Nanobody design against a DUF1883 domain-containing protein from Citrobacter

A tyrosine on a strand of this Citrobacter DUF1883 domain-containing protein meets the starting nanobody in two ways: its ring offers a packing surface, and its backbone hydrogen-bonds to the binder's CDR3 loop. None of these binders has been made or assayed; all structures and effects on binding are computed.

Target sequence: MSHIHSREHMDDGNVVTVQCSHQINVLLMDDSNYSSYKRGGRCTYYGGFYERFPANIAVPHSGFWNVVLALPAGHRANIRYSINVI

Starting nanobody: QVQLQESGGGLVQAGGSLRLSCAASGRTSGINAMGWFRQAPGKEREFVAAIILPNGLTYDADSVKGRFAISRDNAKNTVYLQMNSLKPEDTAVYYCAAEYVDPLGGGYEMQQYWGQGTQVTVSS

Folding the sequences together gives this model.
């Protein structure tokens, strides 16, 4: 499955804000859940499927977080996006 | 908890058409999207097409664009792949997949489900 991925450290109280040209899953997950996601296994996340942008996801606690932008079918051609932590 | 059953595969001559079906059963109300992947011998599984069930938005791979079309029934628990202008390179096992999403605490839990696959063979 193909997806857009960015990993960075974030603090409690930060917000991940995403702009995207397509309706898409915008998922925020910790490292262990991202590993499960990549294997196609059961995983937990914050966010979900967004029809309108910006998409805003509150960071649950400090640590490294993975932002995933994924069409449910895993193709990313012609997707324009930005990911910011504020 | 979700079972997927593909049907409609078979042998067809190049230029021909087939229609694949995938019926979902079990706890289907949490299925957020369904799609088709394919795998030829010795190759990695590749995306073919997908549909977002709540809004009907569809996606297809460049290699099949204009030839294949995904659609769904009114109950949103069966999806179809119409395959036209088939080529020998379309020969593969075609797998149905579903993305299941369930609320969990302040977030969500996702799980993928796969069918057993149906063989499509396109002869020259």
């Amino acid at each position: 499955m193909s997806h857009i991925h960015s990993r960075e450290h974030m603090d409690d109280g930060n917000v991940v804000t995403v702009q995207c040209s397509h309706q898409i899953n915008v998922l925020l997950m910790d490292d262990s859940n991202y590993s499960s996601y990549k294997r196609g296994g059961r995983c937990t996340y914050y966010g979900g499927f967004y029809e309108r942008f910006p998409a805003n996801i509150a960071v649950p606690h400090s640590g490294f977080w993975n932002v995933v932008l994924a069409l449910p079918a895993g193709h990313r051609a012609n997707i324009r996006y930005s990911i910011n932590v504020i | 908890q979700v079972q997927l059953q593909e049907s409609g595969g078979g042998l067809v001559q190049a230029g021909g058409s087939l229609r694949l079906s995938c019926a979902a059963s079990g706890r289907t109300s949490g299925i957020n999207a369904m799609g088709w992947f394919r795998q030829a011998p010795g190759k990695e599984r590749e995306f073919v097409a997908a549909i977002i069930l709540p809004n009907g938005l569809t996606y297809d791979a460049d290699s099949v664009k204009g030839r294949f079309a995904i659609s769904r029934d009114n109950a949103k628990n069966t999806v179809y792949l119409q395959m036209n202008s088939l080529k020998p390179e379309d020969t593969a096992v075609y797998y149905c997949a579903a993305e299941y999403v369930d609320p969990l605490g302040g977030g969500y839990e996702m799980q993928q489900y796969w069918g057993q696959g149906t063989q499509v063979t396109v002869s020259s």

That tyrosine is target Y45. Numbering runs sequentially along each chain, without an antibody scheme. Every swap is in the binder, and each mutant is compared with the parent sequence, the best design so far.

Problem. Binder N32 in CDR1 grazes target N25, while in CDR3 L104 grazes target T44 and Y108 pairs backbones with target Y45 and packs against it. What do N32F, L104Y and Y108L do together?

Solution. Predicted binding is stronger, and all three carry forward. F32 rests on target F49 and P72, Y104 rests on target T44, and L108 preserves the Y45 contacts. The new aromatic rings probably bury more surface, though no swap is isolated.

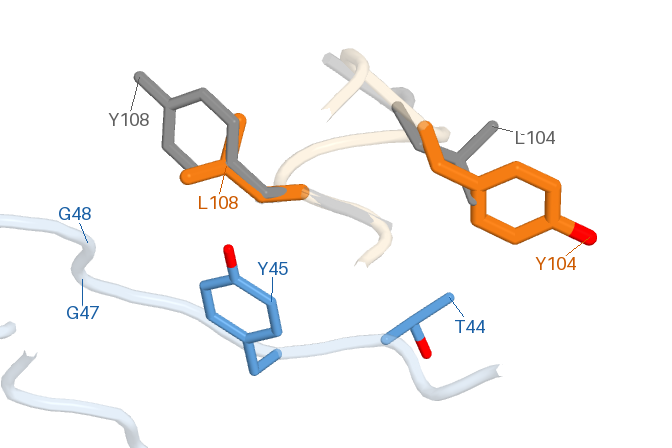
Y108L and L104Y near target T44, Y45, G47 and G48, with old side chains gray, new ones orange and target residues blue. Throughout, dashed lines are the polar contacts of just the one model drawn; the discussion ignores those that don't recur across predictions.

Problem. In CDR3, G106 brushes target Y46, and G107 brushes target Y45 and Y46. How do G106P and G107R fare?

Solution. The pair is predicted to be advantageous and joins the parent sequence. P106 still makes little contact, but R107 lies along target T44, Y45 and Y46, hydrogen-bonding to T44 and Y46. Arginine's reach may help, as may proline's stiffening of the loop.

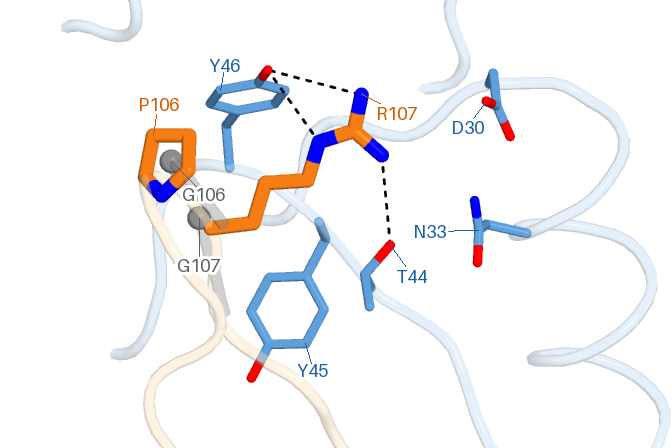
G107R and G106P near target T44, Y45 and Y46.

Problem. L57 in CDR2 leans on target Q23, and L108 on target Y45. What follows from L57Y and L108V?

Solution. Predicted binding is weaker, so both leucines stay. The new residues keep the same partners, and binder P106 gains packing on target Y46, but Y104 and E109 come off target T44 and R107 off target Y45. The shorter, branched valine may shift CDR3, although Y57 could share responsibility.

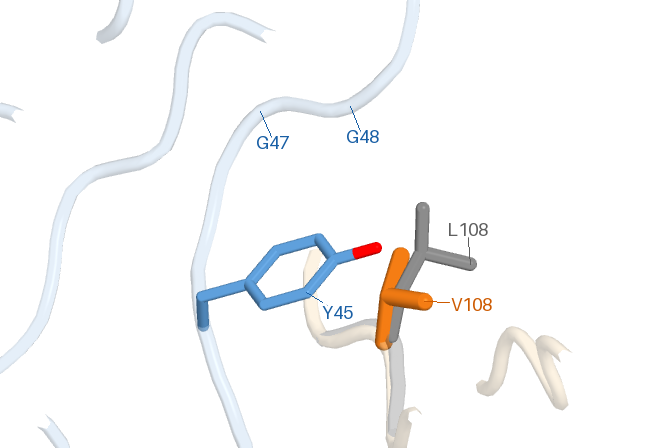
L108V near target Y45, G47 and G48.

Problem. Q112 in CDR3 only skims target M1 and G40. Does Q112N matter?

Solution. It is predicted to be highly damaging and is dropped. N112 skims only G40, while binder F47 loses packing on target G74 and R107 on target T44. These modest changes do not explain so large an effect.

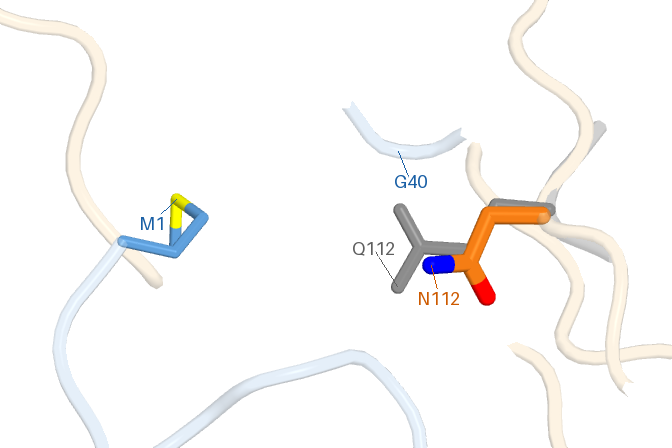
Q112N near target M1 and G40.

Problem. N55 in CDR2 hydrogen-bonds to target Q23, Y104 covers target T44, and E109 in CDR3 lies against target R42 and T44. What about N55T, Y104F and E109P?

Solution. Predicted binding is much weaker, with no reliable placement on the target, and the mutant is discarded. Proline might distort the stretch that pairs with the target strand, but the other swaps could also contribute.

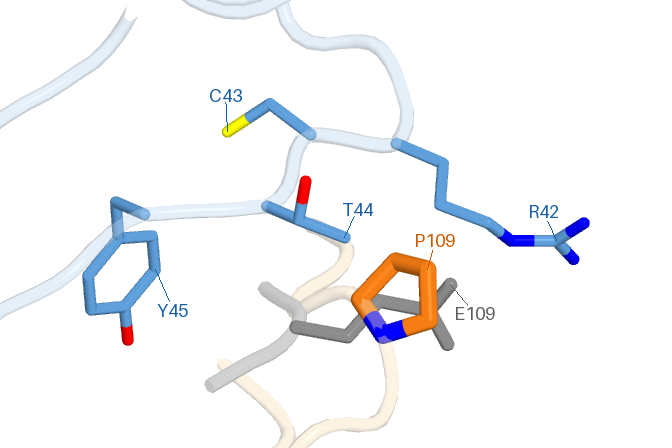
E109P, overlaid on the parent's pose, near target R42, C43, T44 and Y45.

Problem. L108 contacts both the side chain and backbone of target Y45. How does L108R compare?

Solution. Leucine stays, as predicted binding is weaker. R108 retains those contacts and adds a hydrogen bond to the target G47 backbone. However, binder Y104 leaves target T44, R107 leaves target Y45, and Q111 loses its hydrogen bond to target R42. The new bond seems to come at the expense of the loop's overall fit.

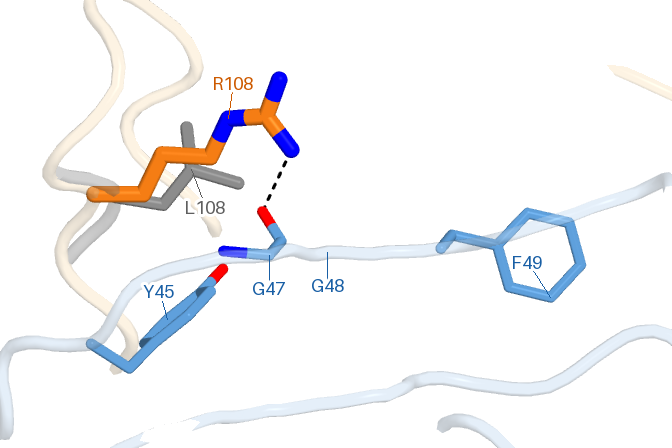
L108R near target Y45, G47, G48 and F49.

Problem. F32 sits on target F49 and P72, G35 in CDR1 just reaches target A73, and E109 meets target R42 and T44. What is the effect of F32G, G35R and E109D?

Solution. The set is predicted to be severely damaging and is not kept. No dependable complex emerges. Removing a ring, filling a small space and shortening an acid are all possible causes.

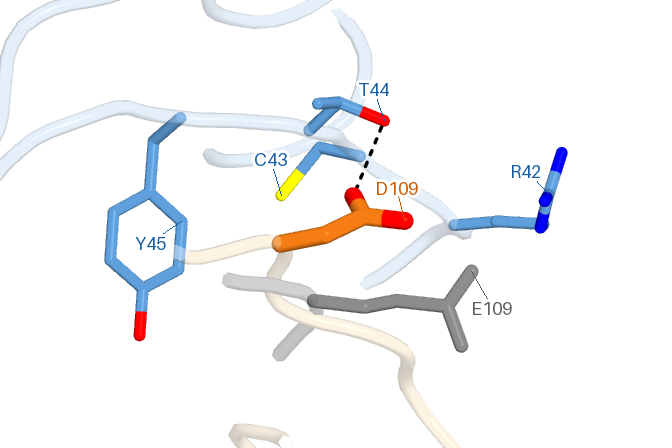
E109D near target R42, C43, T44 and Y45.

Problem. Q111 in CDR3 packs against target R42 and hydrogen-bonds to it. What does Q111E change?

Solution. Predicted binding is stronger, and this mutant becomes the parent sequence. E111 forms a salt bridge with R42, so the likely benefit is a complementary charge in nearly the same shape. Binder Y59 also settles on target P72, moving its hydrogen bond from the target Q23 backbone to that of P72.

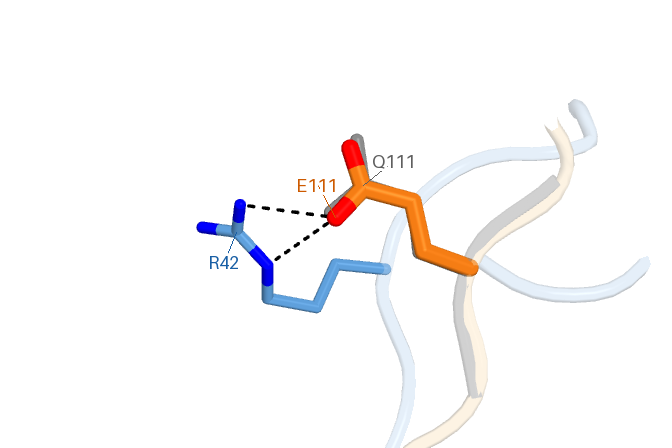
Q111E beside target R42.

Problem. E99 in CDR3 touches target P72 and hydrogen-bonds to target N25 and the A73 backbone. What happens with E99R?

Solution. Predicted binding is far weaker, the binding position becomes uncertain, and E99 remains. Glutamate accepts hydrogen bonds, whereas the longer, positive arginine donates them, which probably mismatches this spot.

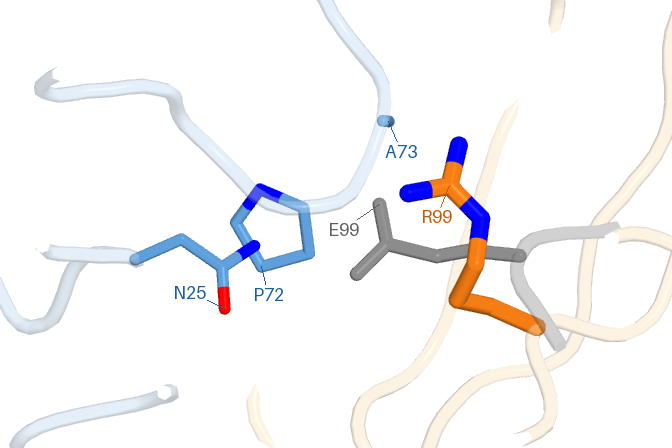
E99R near target N25, P72 and A73.

Problem. E109 rests against target R42 and T44. How does E109Y fare?

Solution. This swap is predicted to be very damaging and is set aside. Y109 touches the same residues, and binder M110 and E111 gain packing, but Y104 loses target T44 and R107 loses target Y45. The ring may crowd its neighbours, and a negative charge near R42 is gone.

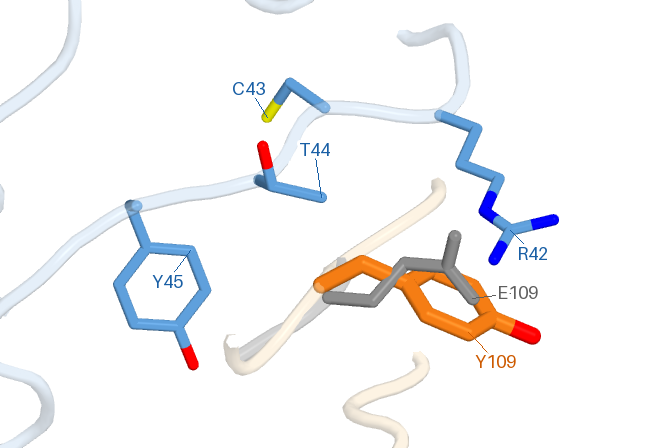
E109Y near target R42, C43, T44 and Y45.

Problem. In CDR2, L57 contacts target Q23, while Y59 covers target L71 and P72 and bonds to the P72 backbone. What do L57K and Y59I do?

Solution. Predicted binding is much weaker, with no trustworthy pose, so neither is adopted. Isoleucine lacks tyrosine's ring and hydroxyl, a plausible cause that cannot be separated from the added lysine.

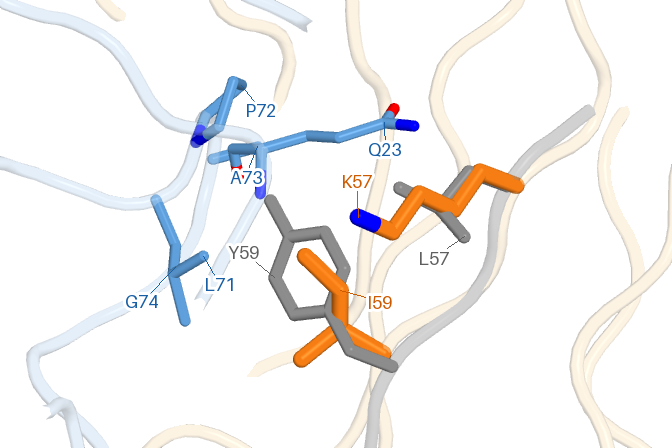
Y59I and L57K, overlaid on the parent's pose, near target Q23, L71, P72 and A73.

Problem. G35 makes only glancing contact with target A73. What does G35R do alone?

Solution. Glycine stays, because predicted binding is far weaker. R35 hydrogen-bonds to the target P72 backbone, but binder A33 comes off target P72, F37 off A73 and F47 off G74. Binder F47 and Y59 now meet target A73, suggesting that arginine's bulk reseats the target loop.

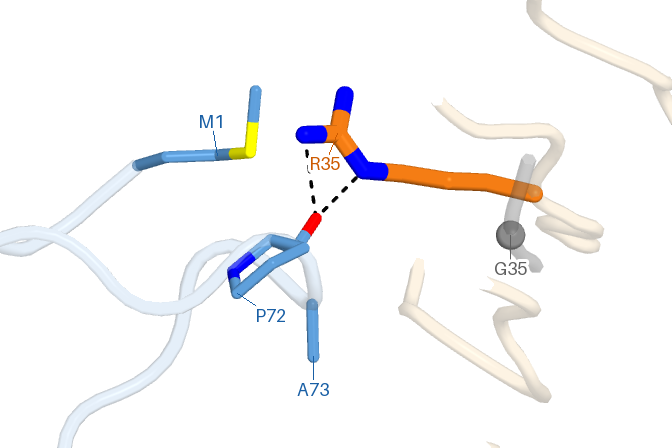
G35R near target M1, P72 and A73.

Problem. R107 spans target T44 to Y46 and hydrogen-bonds to T44, while E109 adjoins target R42 and T44. What comes of R107S with E109L?

Solution. The pair is predicted to be damaging and is left behind. L109 keeps glutamate's packing partners, but S107 contacts only target Y46. Lost reach, lost charge or both could be responsible.

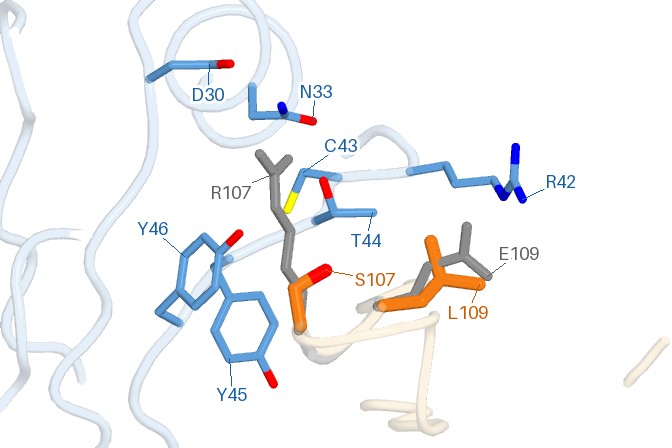
E109L and R107S near target R42, T44, Y45 and Y46.

Problem. V101 in CDR3 lightly touches target Y45. What is the result of V101R?

Solution. Predicted binding is much weaker, and valine is retained. R101 gains a hydrogen bond to target N25, but binder Y104 loses its packing on target T44, and R107 loses both its T44 hydrogen bond and its packing on target Y45. Accommodating the long side chain probably displaces CDR3.

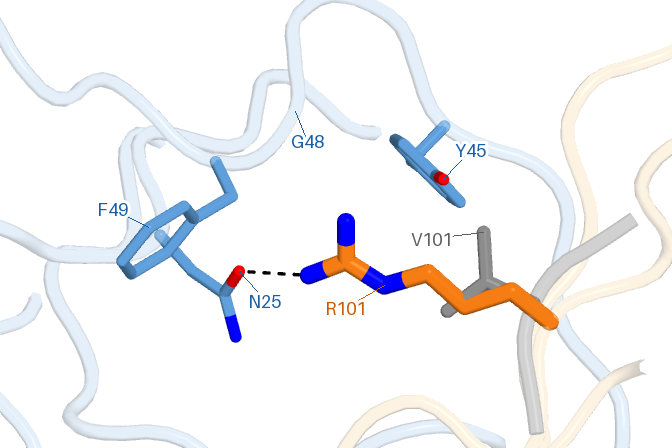
V101R near target N25, Y45, G48 and F49.

Problem. A50 in CDR2 sits against target A73, and Y104 against target T44. How do A50P and Y104F perform?

Solution. They are predicted to be highly damaging, yield no convincing pose and are dropped. Proline could disturb the binder strand supporting CDR2, but the missing hydroxyl at 104 may also matter.

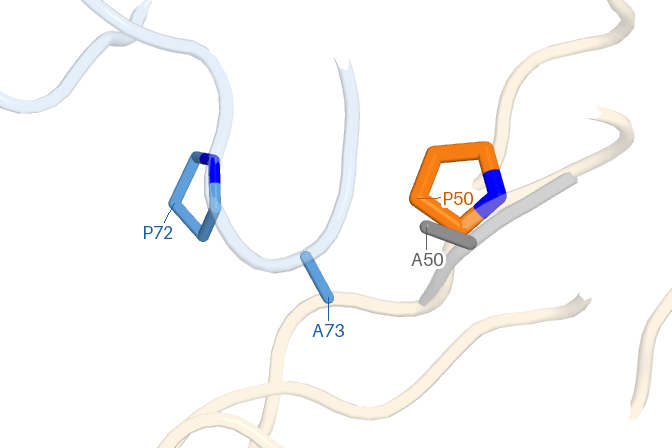
A50P, overlaid on the parent's pose, near target P72 and A73.

Problem. F32 covers target F49 and P72, and Y104 covers target T44. What follows from F32N, a return to the starting residue, with Y104R?

Solution. Predicted binding is far weaker, and the parent sequence stands. Neither new residue holds a lasting contact with the target, and binder Y59 moves its hydrogen bond from target P72 back to Q23. Losing either ring could account for the decline.

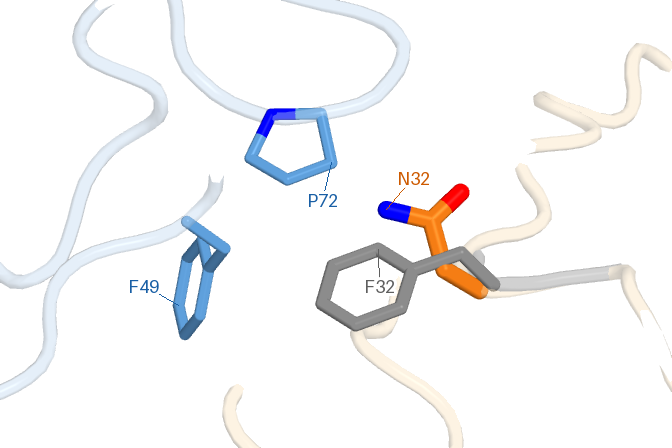
F32N near target F49 and P72.

Problem. With F32 on target F49 and P72 and Y104 on target T44, what do F32I and Y104H do?

Solution. These swaps are predicted to be severely damaging and are not kept. I32 merely grazes target N25, H104 finds no stable partner, and binder A50 and Y59 lose contacts with target A73 and P72, respectively. Smaller side chains apparently fall short here, though their separate effects are unknown.

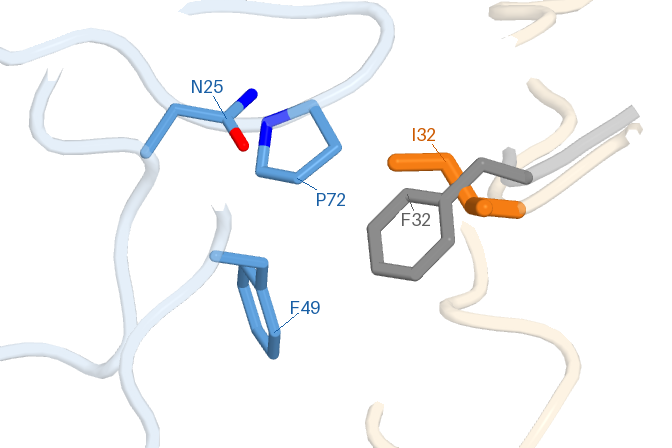
F32I near target N25, F49 and P72.

The best design overall carries N32F, L104Y, G106P, G107R, Y108L and Q111E. Its interface is modelled with confidence, and its predicted binding is much stronger than that of the starting nanobody.

Final sequence: QVQLQESGGGLVQAGGSLRLSCAASGRTSGIFAMGWFRQAPGKEREFVAAIILPNGLTYDADSVKGRFAISRDNAKNTVYLQMNSLKPEDTAVYYCAAEYVDPYGPRLEMEQYWGQGTQVTVSS

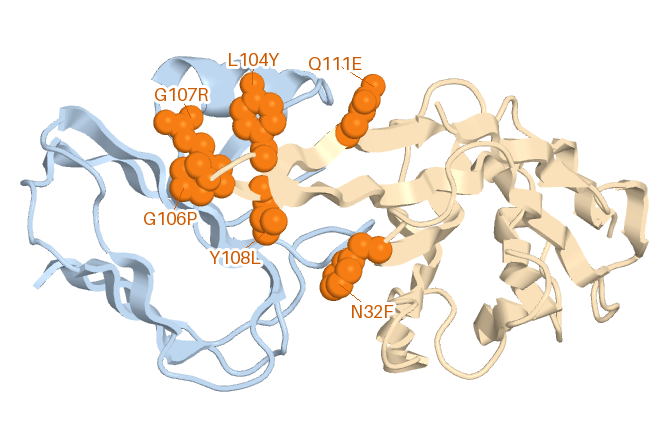
The final complex, with the target pale blue, the binder pale orange and side chains that differ from the start as orange spheres.

Along the target strand, the predictions favor a CDR3 whose L108 and M110 pair backbones with target Y45 and C43, with M110 also packing on target Y37 and Y45. They favor glutamates at binder 109 and 111 beside target R42, and the long arginine at 107 across target T44 to Y46. Tyrosine at 104 and proline at 106 belong to this arrangement, although neither was varied alone.

Around target F49 and the loop from L71 to H75, the predictions favor aromatic rings at binder 32 and 59, supported by F37, F47 and I52, with small residues at 33, 35 and 50. Binder E99 supplies hydrogen-bond acceptors to target N25 and A73, and N55 bonds to target Q23.

The predictions argue against arginine at binder 35, 99, 101 or 108, tyrosine at 109 and asparagine at 112. Proline at 50 or 109 is also suspect, though seen only alongside other swaps. On this target, an extra hydrogen bond is not predicted to pay when the surrounding packing is lost.